# Tuning a minibinder against a GCN5-related N-acetyltransferase

The target, a GCN5-related N-acetyltransferase from Bacillota: MNYQIIAVREHPVWLNRAVDYFSAKWGIERKLYEDAVSDGITTANPLPRWFLLLKDKKIIGSCGLIENDFMVRKDLYPWLCALYIEETERGQGLGAKLLAHGRQEARKFGFDRVYLCTEHTGYYEKYGWSFFSLEESEWGGRTRVYEIASGV

The starting design, a 90-residue minibinder: RRNARAELERLVRRFGADASPEEQAFWNRVVDLFAGATPGTVERLLARLAGTPEFKAFFRRVGRDAGMSNQHVKLLNQTFLFEIARIVRQ

Backbone model:
């Protein structure tokens, strides 16, 4: 078995396959998903960036690196978001690989820290993330925010 | 001849298997509203729906239960609005 992480911006042939996979998985309108991912291909800005986890050329997971993950405050960036691993592929450290990849990409583009938000406790701590604060979401309510140094 | 209500009910049921009584009541009101909407009124009604706290809370809960990211919840929310517009404008 061969696991790879690819950036859709650098491998745009994967755009349609990603859109097909995730629109069906989450019930998202294909056009809307396509537009969101295409922004990460066409922009001159470092963000957004979308990554796919592949097992033998099959999509089994994803994550993204974005400017803001719907927080009311705007001074924390970048955010690692949309972390997903197929249920049958969990328990093999693949989440850690995606998290490490997102940190490496953030460092590459000059970001010193990376943030994420989650309802979970205990998971991200295992991979070196620290609880940062409880922050107000644009969706309403508060969410847990974690941070990590990008490697500097 | 067109059965917009039935289409709207099917759309809402796609996410509502575990809807609370309060969520069901909210969605029944949404279905009633858009079953009576016209192509000339639908855009304004969608803008109001999108700003409704109950609408946002519903999608936040669905996303939490399904393990969806905020990004996917946003796209799902927009998918609902898109589908309502399509049903009304058919």
């Amino acid at each position: 078995m061969n696991y790879q992480i690819i950036a859709v911006r650098e491998h745009p042939v994967w755009l349609n396959r990603a859109v097909d996979y995730f629109s069906a998985k989450w019930g998202i309108e294909r056009k809307l998903y396509e537009d969101a991912v295409s922004d990460g291909i066409t922009t001159a800005n470092p963000l957004p960036r979308w990554f796919l986890l592949l097992k033998d050329k099959k999509i089994i997971g994803s994550c993204g690196l974005i400017e803001n993950d719907f927080m009311v405050r705007k001074d924390l960036y970048p955010w690692l978001c949309a972390l997903y691993i197929e249920e049958t592929e969990r328990g093999q450290g693949l989440g850690a690989k995606l998290l490490a990849h997102g940190r490496q990409e953030a460092r590459k583009f000059g970001f010193d820290r990376v943030y994420l938000c989650t309802e979970h406790t205990g998971y991200y701590e295992k991979y070196g993330w620290s609880f940062f604060s409880l922050e107000e979401s644009e969706w309403g309510g508060r969410t847990r925010v974690y941070e990590i140094a990008s490697g500097v | 001849r067109r059965n917009a209500r039935a289409e709207l009910e099917r759309l809402v049921r796609r996410f509502g298997a575990d809807a609370s009584p309060e969520e069901q009541a909210f969605w029944n009101r949404v279905v009633d509203l858009f079953a009576g909407a016209t192509p000339g009124t639908v855009e304004r009604l969608l803008a109001r729906l999108a700003g409704t706290p109950e609408f946002k809370a519903f999608f936040r809960r669905v996303g939490r239960d399904a393990g969806m990211s905020n990004q996917h919840v946003k796209l799902l929310n927009q998918t609902f609005l898109f589908e309502i517009a399509r049903i009304v404008r058919q």

The site spans a largely hydrophobic patch (target W26, I28, L32 and Y33), the neighbouring acidic E29, and the aromatic rings of W50, F70 and W139. The binder meets it with helix 5, helped by helix 4 and the loop between them.

All structures and binding outcomes here are computed, not measured. Each variant is made from, and compared with, the best design so far: the working design.

## Helix 4 and the hydrophobic patch

Q: Is the R64→E variant predicted to be the better binder?

A: No, it is predicted worse. Binder R64, on helix 4, only grazes target E119. Glutamate puts a like charge there, which may explain why the variant has no reliable pose.

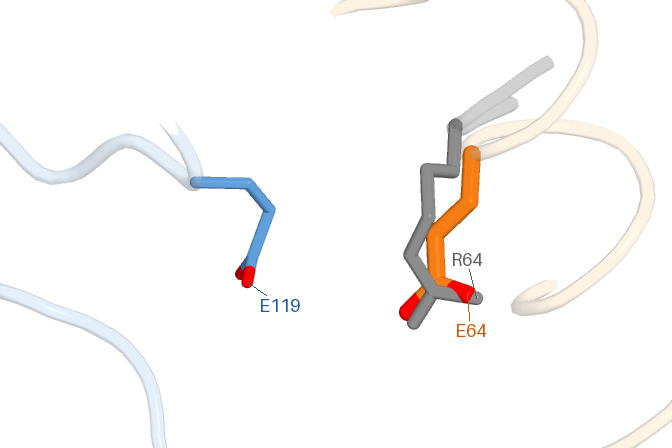
R64→E near target E119, with the old side chain gray, the new one orange and the target blue. The close-ups each come from a single predicted structure, whose polar contacts are dashed; some don't hold up in repeat predictions, and the text doesn't count them.

Q: Would V73→A/L75→K make a stronger or a weaker candidate?

A: Far weaker, by prediction. On helix 5, binder V73 rests against target W139, while binder L75 nestles among target I28, L32, Y33 and A36. The variant finds no convincing placement. Burying a lysine is probably costly, but shrinking the valine could also contribute.

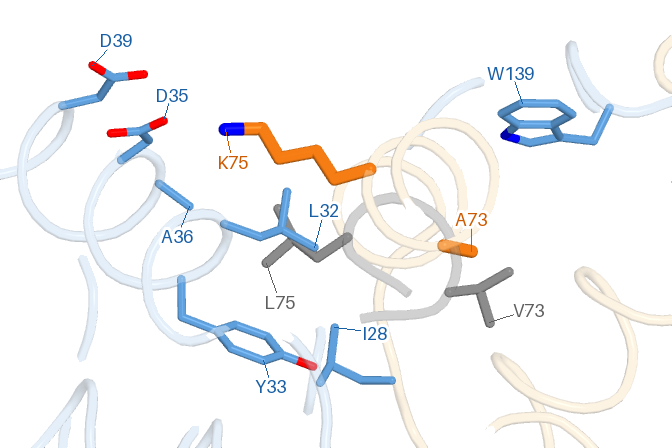
V73→A/L75→K with target I28, L32, Y33, A36 and W139.

Q: Does H72→W impair predicted binding?

A: Yes, it does. Binder H72 fits against target W26, I28 and Y33 and hydrogen-bonds to Y33. Tryptophan leaves the pose uncertain, perhaps because its larger ring cannot fit while keeping that bond.

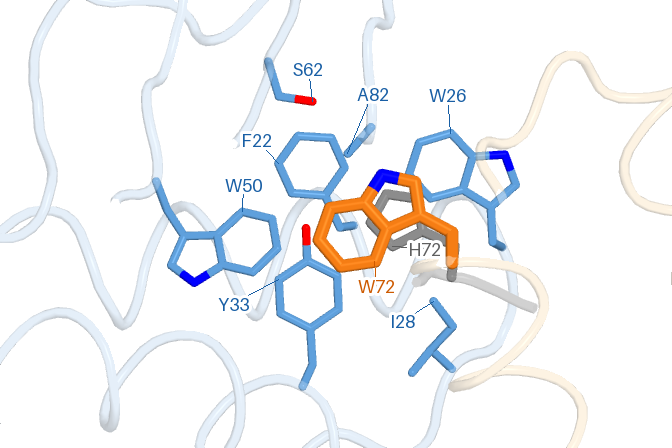
H72→W among target W26, I28, Y33 and W50.

Q: Is S69→L/H72→F predicted to bind better?

A: No, far worse. Binder S69, in the loop, sits against target A82. Leucine adds bulk there, and phenylalanine cannot reproduce the histidine's hydrogen bond. No dependable pose emerges, and either mutation could be responsible.

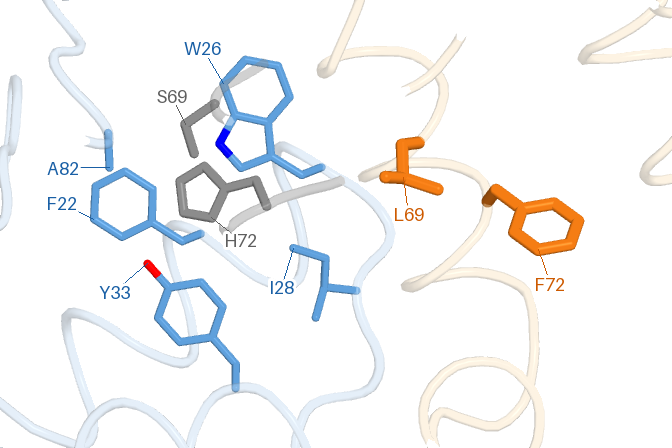
S69→L/H72→F laid onto the earlier design's pose, with target W26, I28, Y33 and A82.

## Around target E29 and W139

Q: Would F82→R make a stronger or a weaker candidate?

A: Stronger, by prediction. Binder F82, on helix 5, presents an uncharged ring to target E29. Arginine keeps that contact, adds a salt bridge and reaches target L32. Elsewhere, binder E83 no longer crowds the like-charged E29, though binder R14 loses its hydrogen bond to the target G27 backbone. Better charge matching probably explains the gain, and R82 joins the working design.

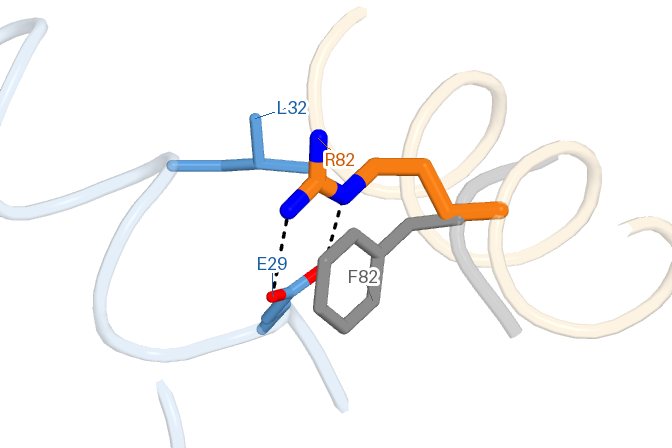
F82→R with target E29 and L32.

Q: Does N77→S impair predicted binding?

A: No, it improves it greatly, and S77 is kept. Binder N77 leans on target W139, whereas the shorter serine hardly reaches it, and binder F59 now meets the ring. Trimming the side chain may let the tryptophan settle more comfortably, though the contacts do not fully explain so large a gain.

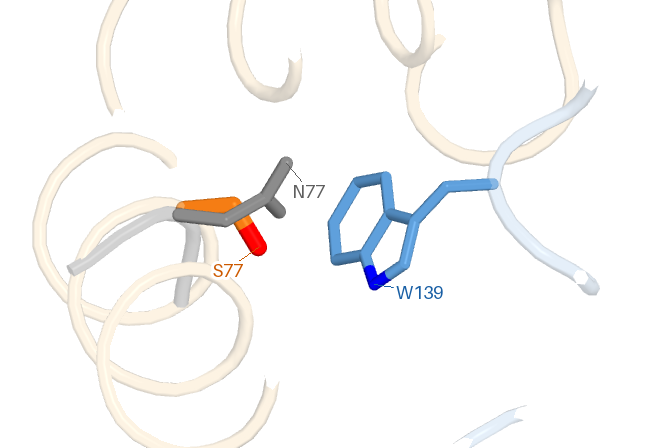
N77→S beside target W139.

## Helix 4 and the connecting loop

Q: Is R64→K predicted to bind better?

A: No, it is predicted comparable, so R64 stays. In the working design this arginine lies against target E119, which lysine only brushes. Taken with the glutamate variant, this suggests that charge matters more here than close packing.

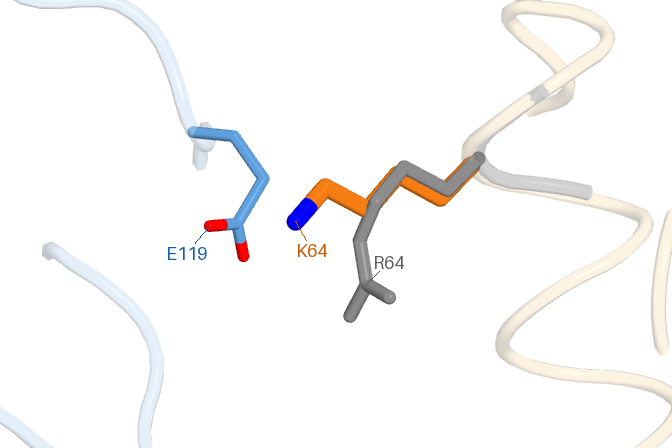
R64→K near target E119.

Q: Would S69→Y make a stronger or a weaker candidate?

A: Far weaker, as modelled. Tyrosine keeps the contact with target A82, touches target L83 and hydrogen-bonds to its backbone. However, binder N70 loses packing with target D69, binder Q71 with target I66, and binder F59 with target W139. The bulky ring seems to gain its contacts at its neighbours' expense.

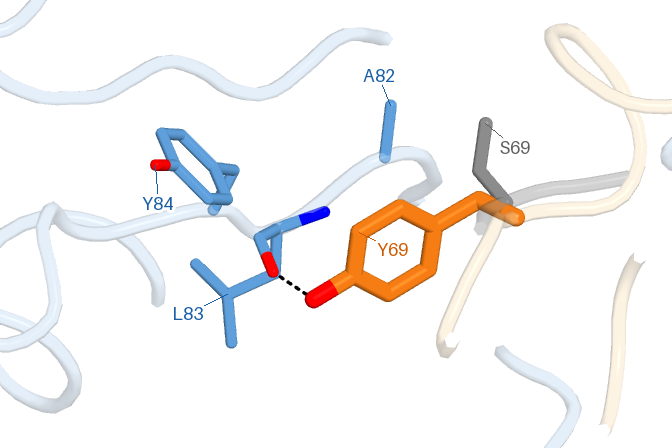
S69→Y with target A82, L83 and Y84.

Q: Does R60→Y impair predicted binding?

A: No, it is left about the same. Binder R60, on helix 4, hydrogen-bonds to the backbone of target W139 and G140. Tyrosine gives up those bonds, stays against W139 and bonds to target E119. Binder R86 gains a salt bridge to target E29, while binder F59 leaves W139 and binder Q71 loses its hydrogen bond to target D69. The changes appear to cancel, and R60 stays.

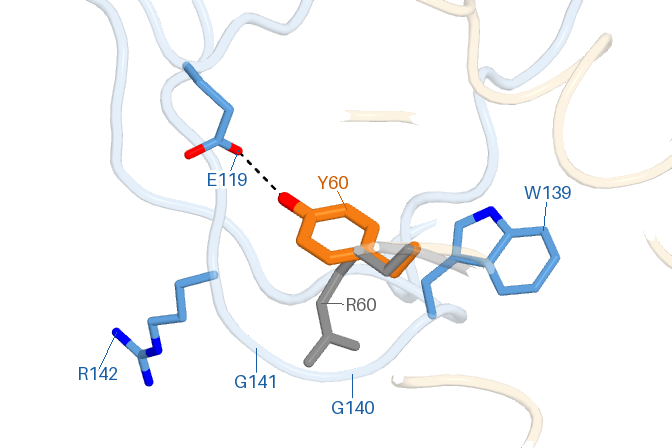
R60→Y with target E119, W139 and G140.

## The hydrophobic patch and its edges

Q: Is T79→N predicted to bind better?

A: No, comparably, so T79 remains. Both residues touch target E29 from helix 5 and hydrogen-bond to its backbone, which may be what this position needs. Asparagine also reaches target I28 and L32, and binder L76 replaces binder H72 against I28, with no net benefit.

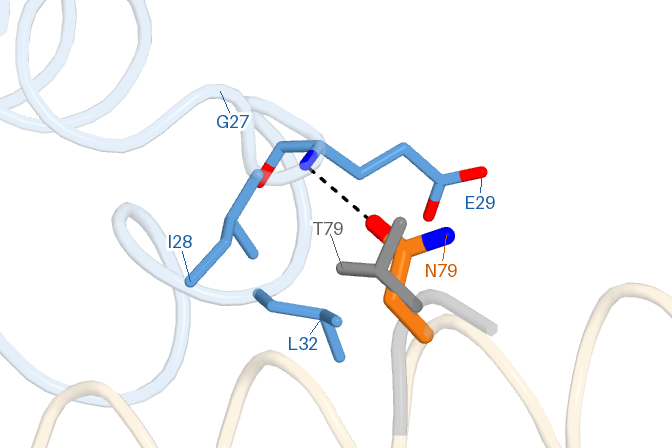
T79→N with target I28, E29 and L32.

Q: Would L75→V make a stronger or a weaker candidate?

A: Far weaker, the prediction says, with no trustworthy pose. Valine is hydrophobic too, but it is shorter and branches closer to the backbone. It probably fits poorly where leucine reaches target I28, L32, Y33 and A36, and it is generally less suited to a helix.

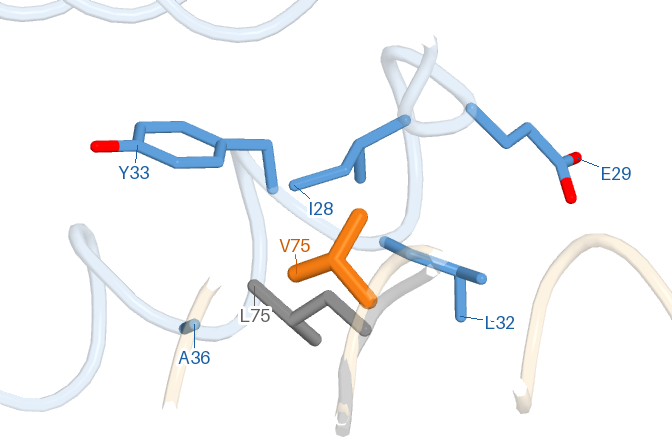
L75→V laid onto the earlier design's pose, with target I28, L32, Y33 and A36.

Q: Does G67→D impair predicted binding?

A: No, it is essentially unchanged. Binder G67, in the loop, skims target W26, and aspartate adds only a glancing contact with target H120. The position seems peripheral, and the working design keeps glycine.

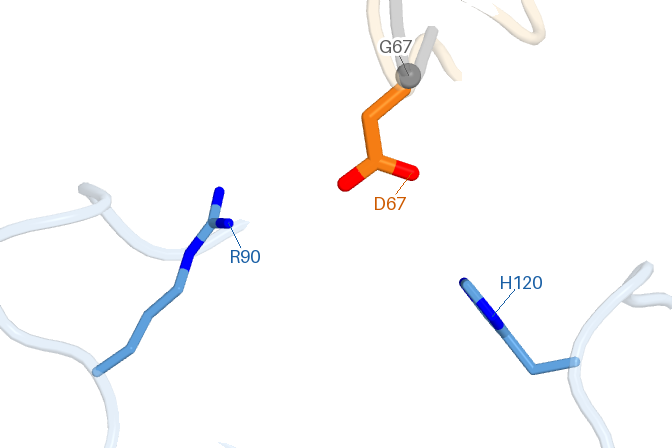
G67→D with target R90 and H120.

## Along helix 5

Q: Is Q71→I predicted to bind better?

A: Yes, and I71 is carried forward. Binder Q71 lies against target W50, I66 and F70 and hydrogen-bonds to target D69. Isoleucine retains only the aromatic partners, which plausibly suit a nonpolar side chain. Binder K74 also gains a salt bridge to target E138, and binder N70 meets target W139. Either may help offset binder F59 leaving W139 and binder L75 leaving target L32.

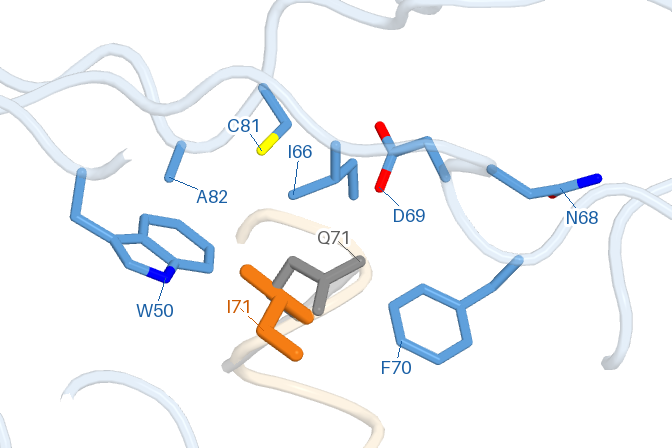
Q71→I with target W50, I66, D69 and F70.

Q: Would L75→G make a stronger or a weaker candidate?

A: Weaker, as computed. Leucine presses against target I28 and Y33, while glycine scarcely reaches I28 and L32. Binder H72 also loses contact with I28, and binder T79 loses its bond to the target E29 backbone. Removing the side chain probably leaves a gap that loosens nearby contacts.

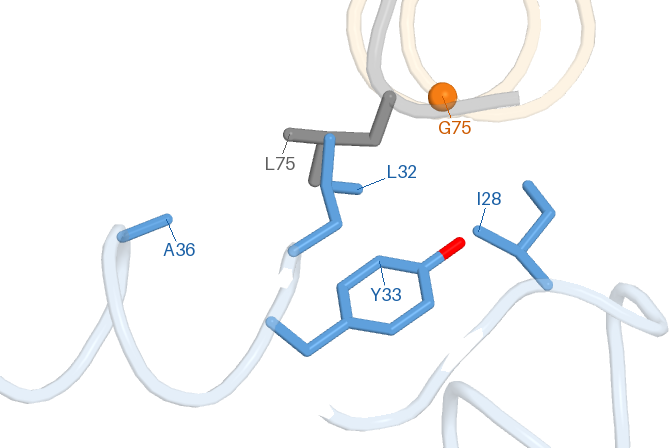
L75→G with target I28, L32, Y33 and A36.

Q: Does W27→L/L76→Y impair predicted binding?

A: No, it improves it, and both mutations are kept. Binder position 27, on helix 2, has no lasting target contact with either residue. Binder L76 only grazes target W26, G27 and I28, whereas tyrosine settles onto G27, where the missing side chain may leave room for a ring. Meanwhile, binder R60 loses packing with target G140, and binder H72 loses a hydrogen bond to target W26. Since the mutations come together, neither can take the credit alone.

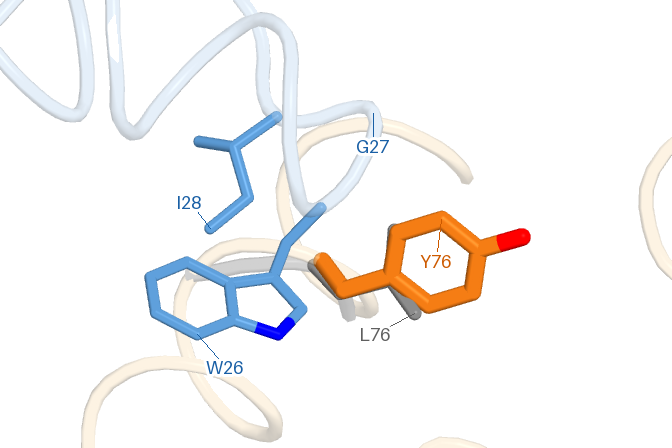
L76→Y with target W26, G27 and I28.

## The whole interface

The best design overall carries W27→L/Q71→I/L76→Y/N77→S/F82→R. It is predicted to bind far better than the start, with a confidently modelled interface.

Its sequence: RRNARAELERLVRRFGADASPEEQAFLNRVVDLFAGATPGTVERLLARLAGTPEFKAFFRRVGRDAGMSNIHVKLYSQTFLREIARIVRQ

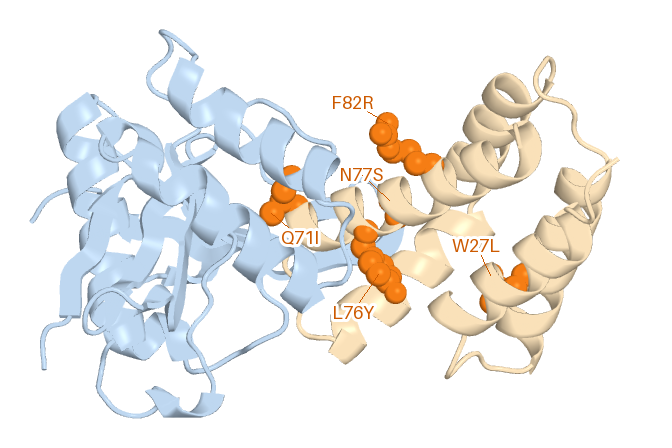
The final complex, with the target pale blue, the binder pale orange and side chains that differ from the start as orange spheres.

The predictions favor an interface carried by binder helix 5: leucine at 75 against target I28 and Y33, histidine at 72 bonding to Y33, and nonpolar isoleucine at 71 against target W50 and F70. They also favor a small serine at binder 77 beside target W139. Toward target E29, they prefer arginine at binder 82 and accept threonine or asparagine as the hydrogen-bonding partner at 79. Tyrosine at binder 76 is supported only alongside leucine at 27.

On the binder, the predictions argue against shortening L75, replacing H72 with tryptophan, putting a bulky ring at 69 or placing a negative charge at 64. Lysine at 75, alanine at 73, phenylalanine at 72 and leucine at 69 are also suspect, though each appears only in a paired variant.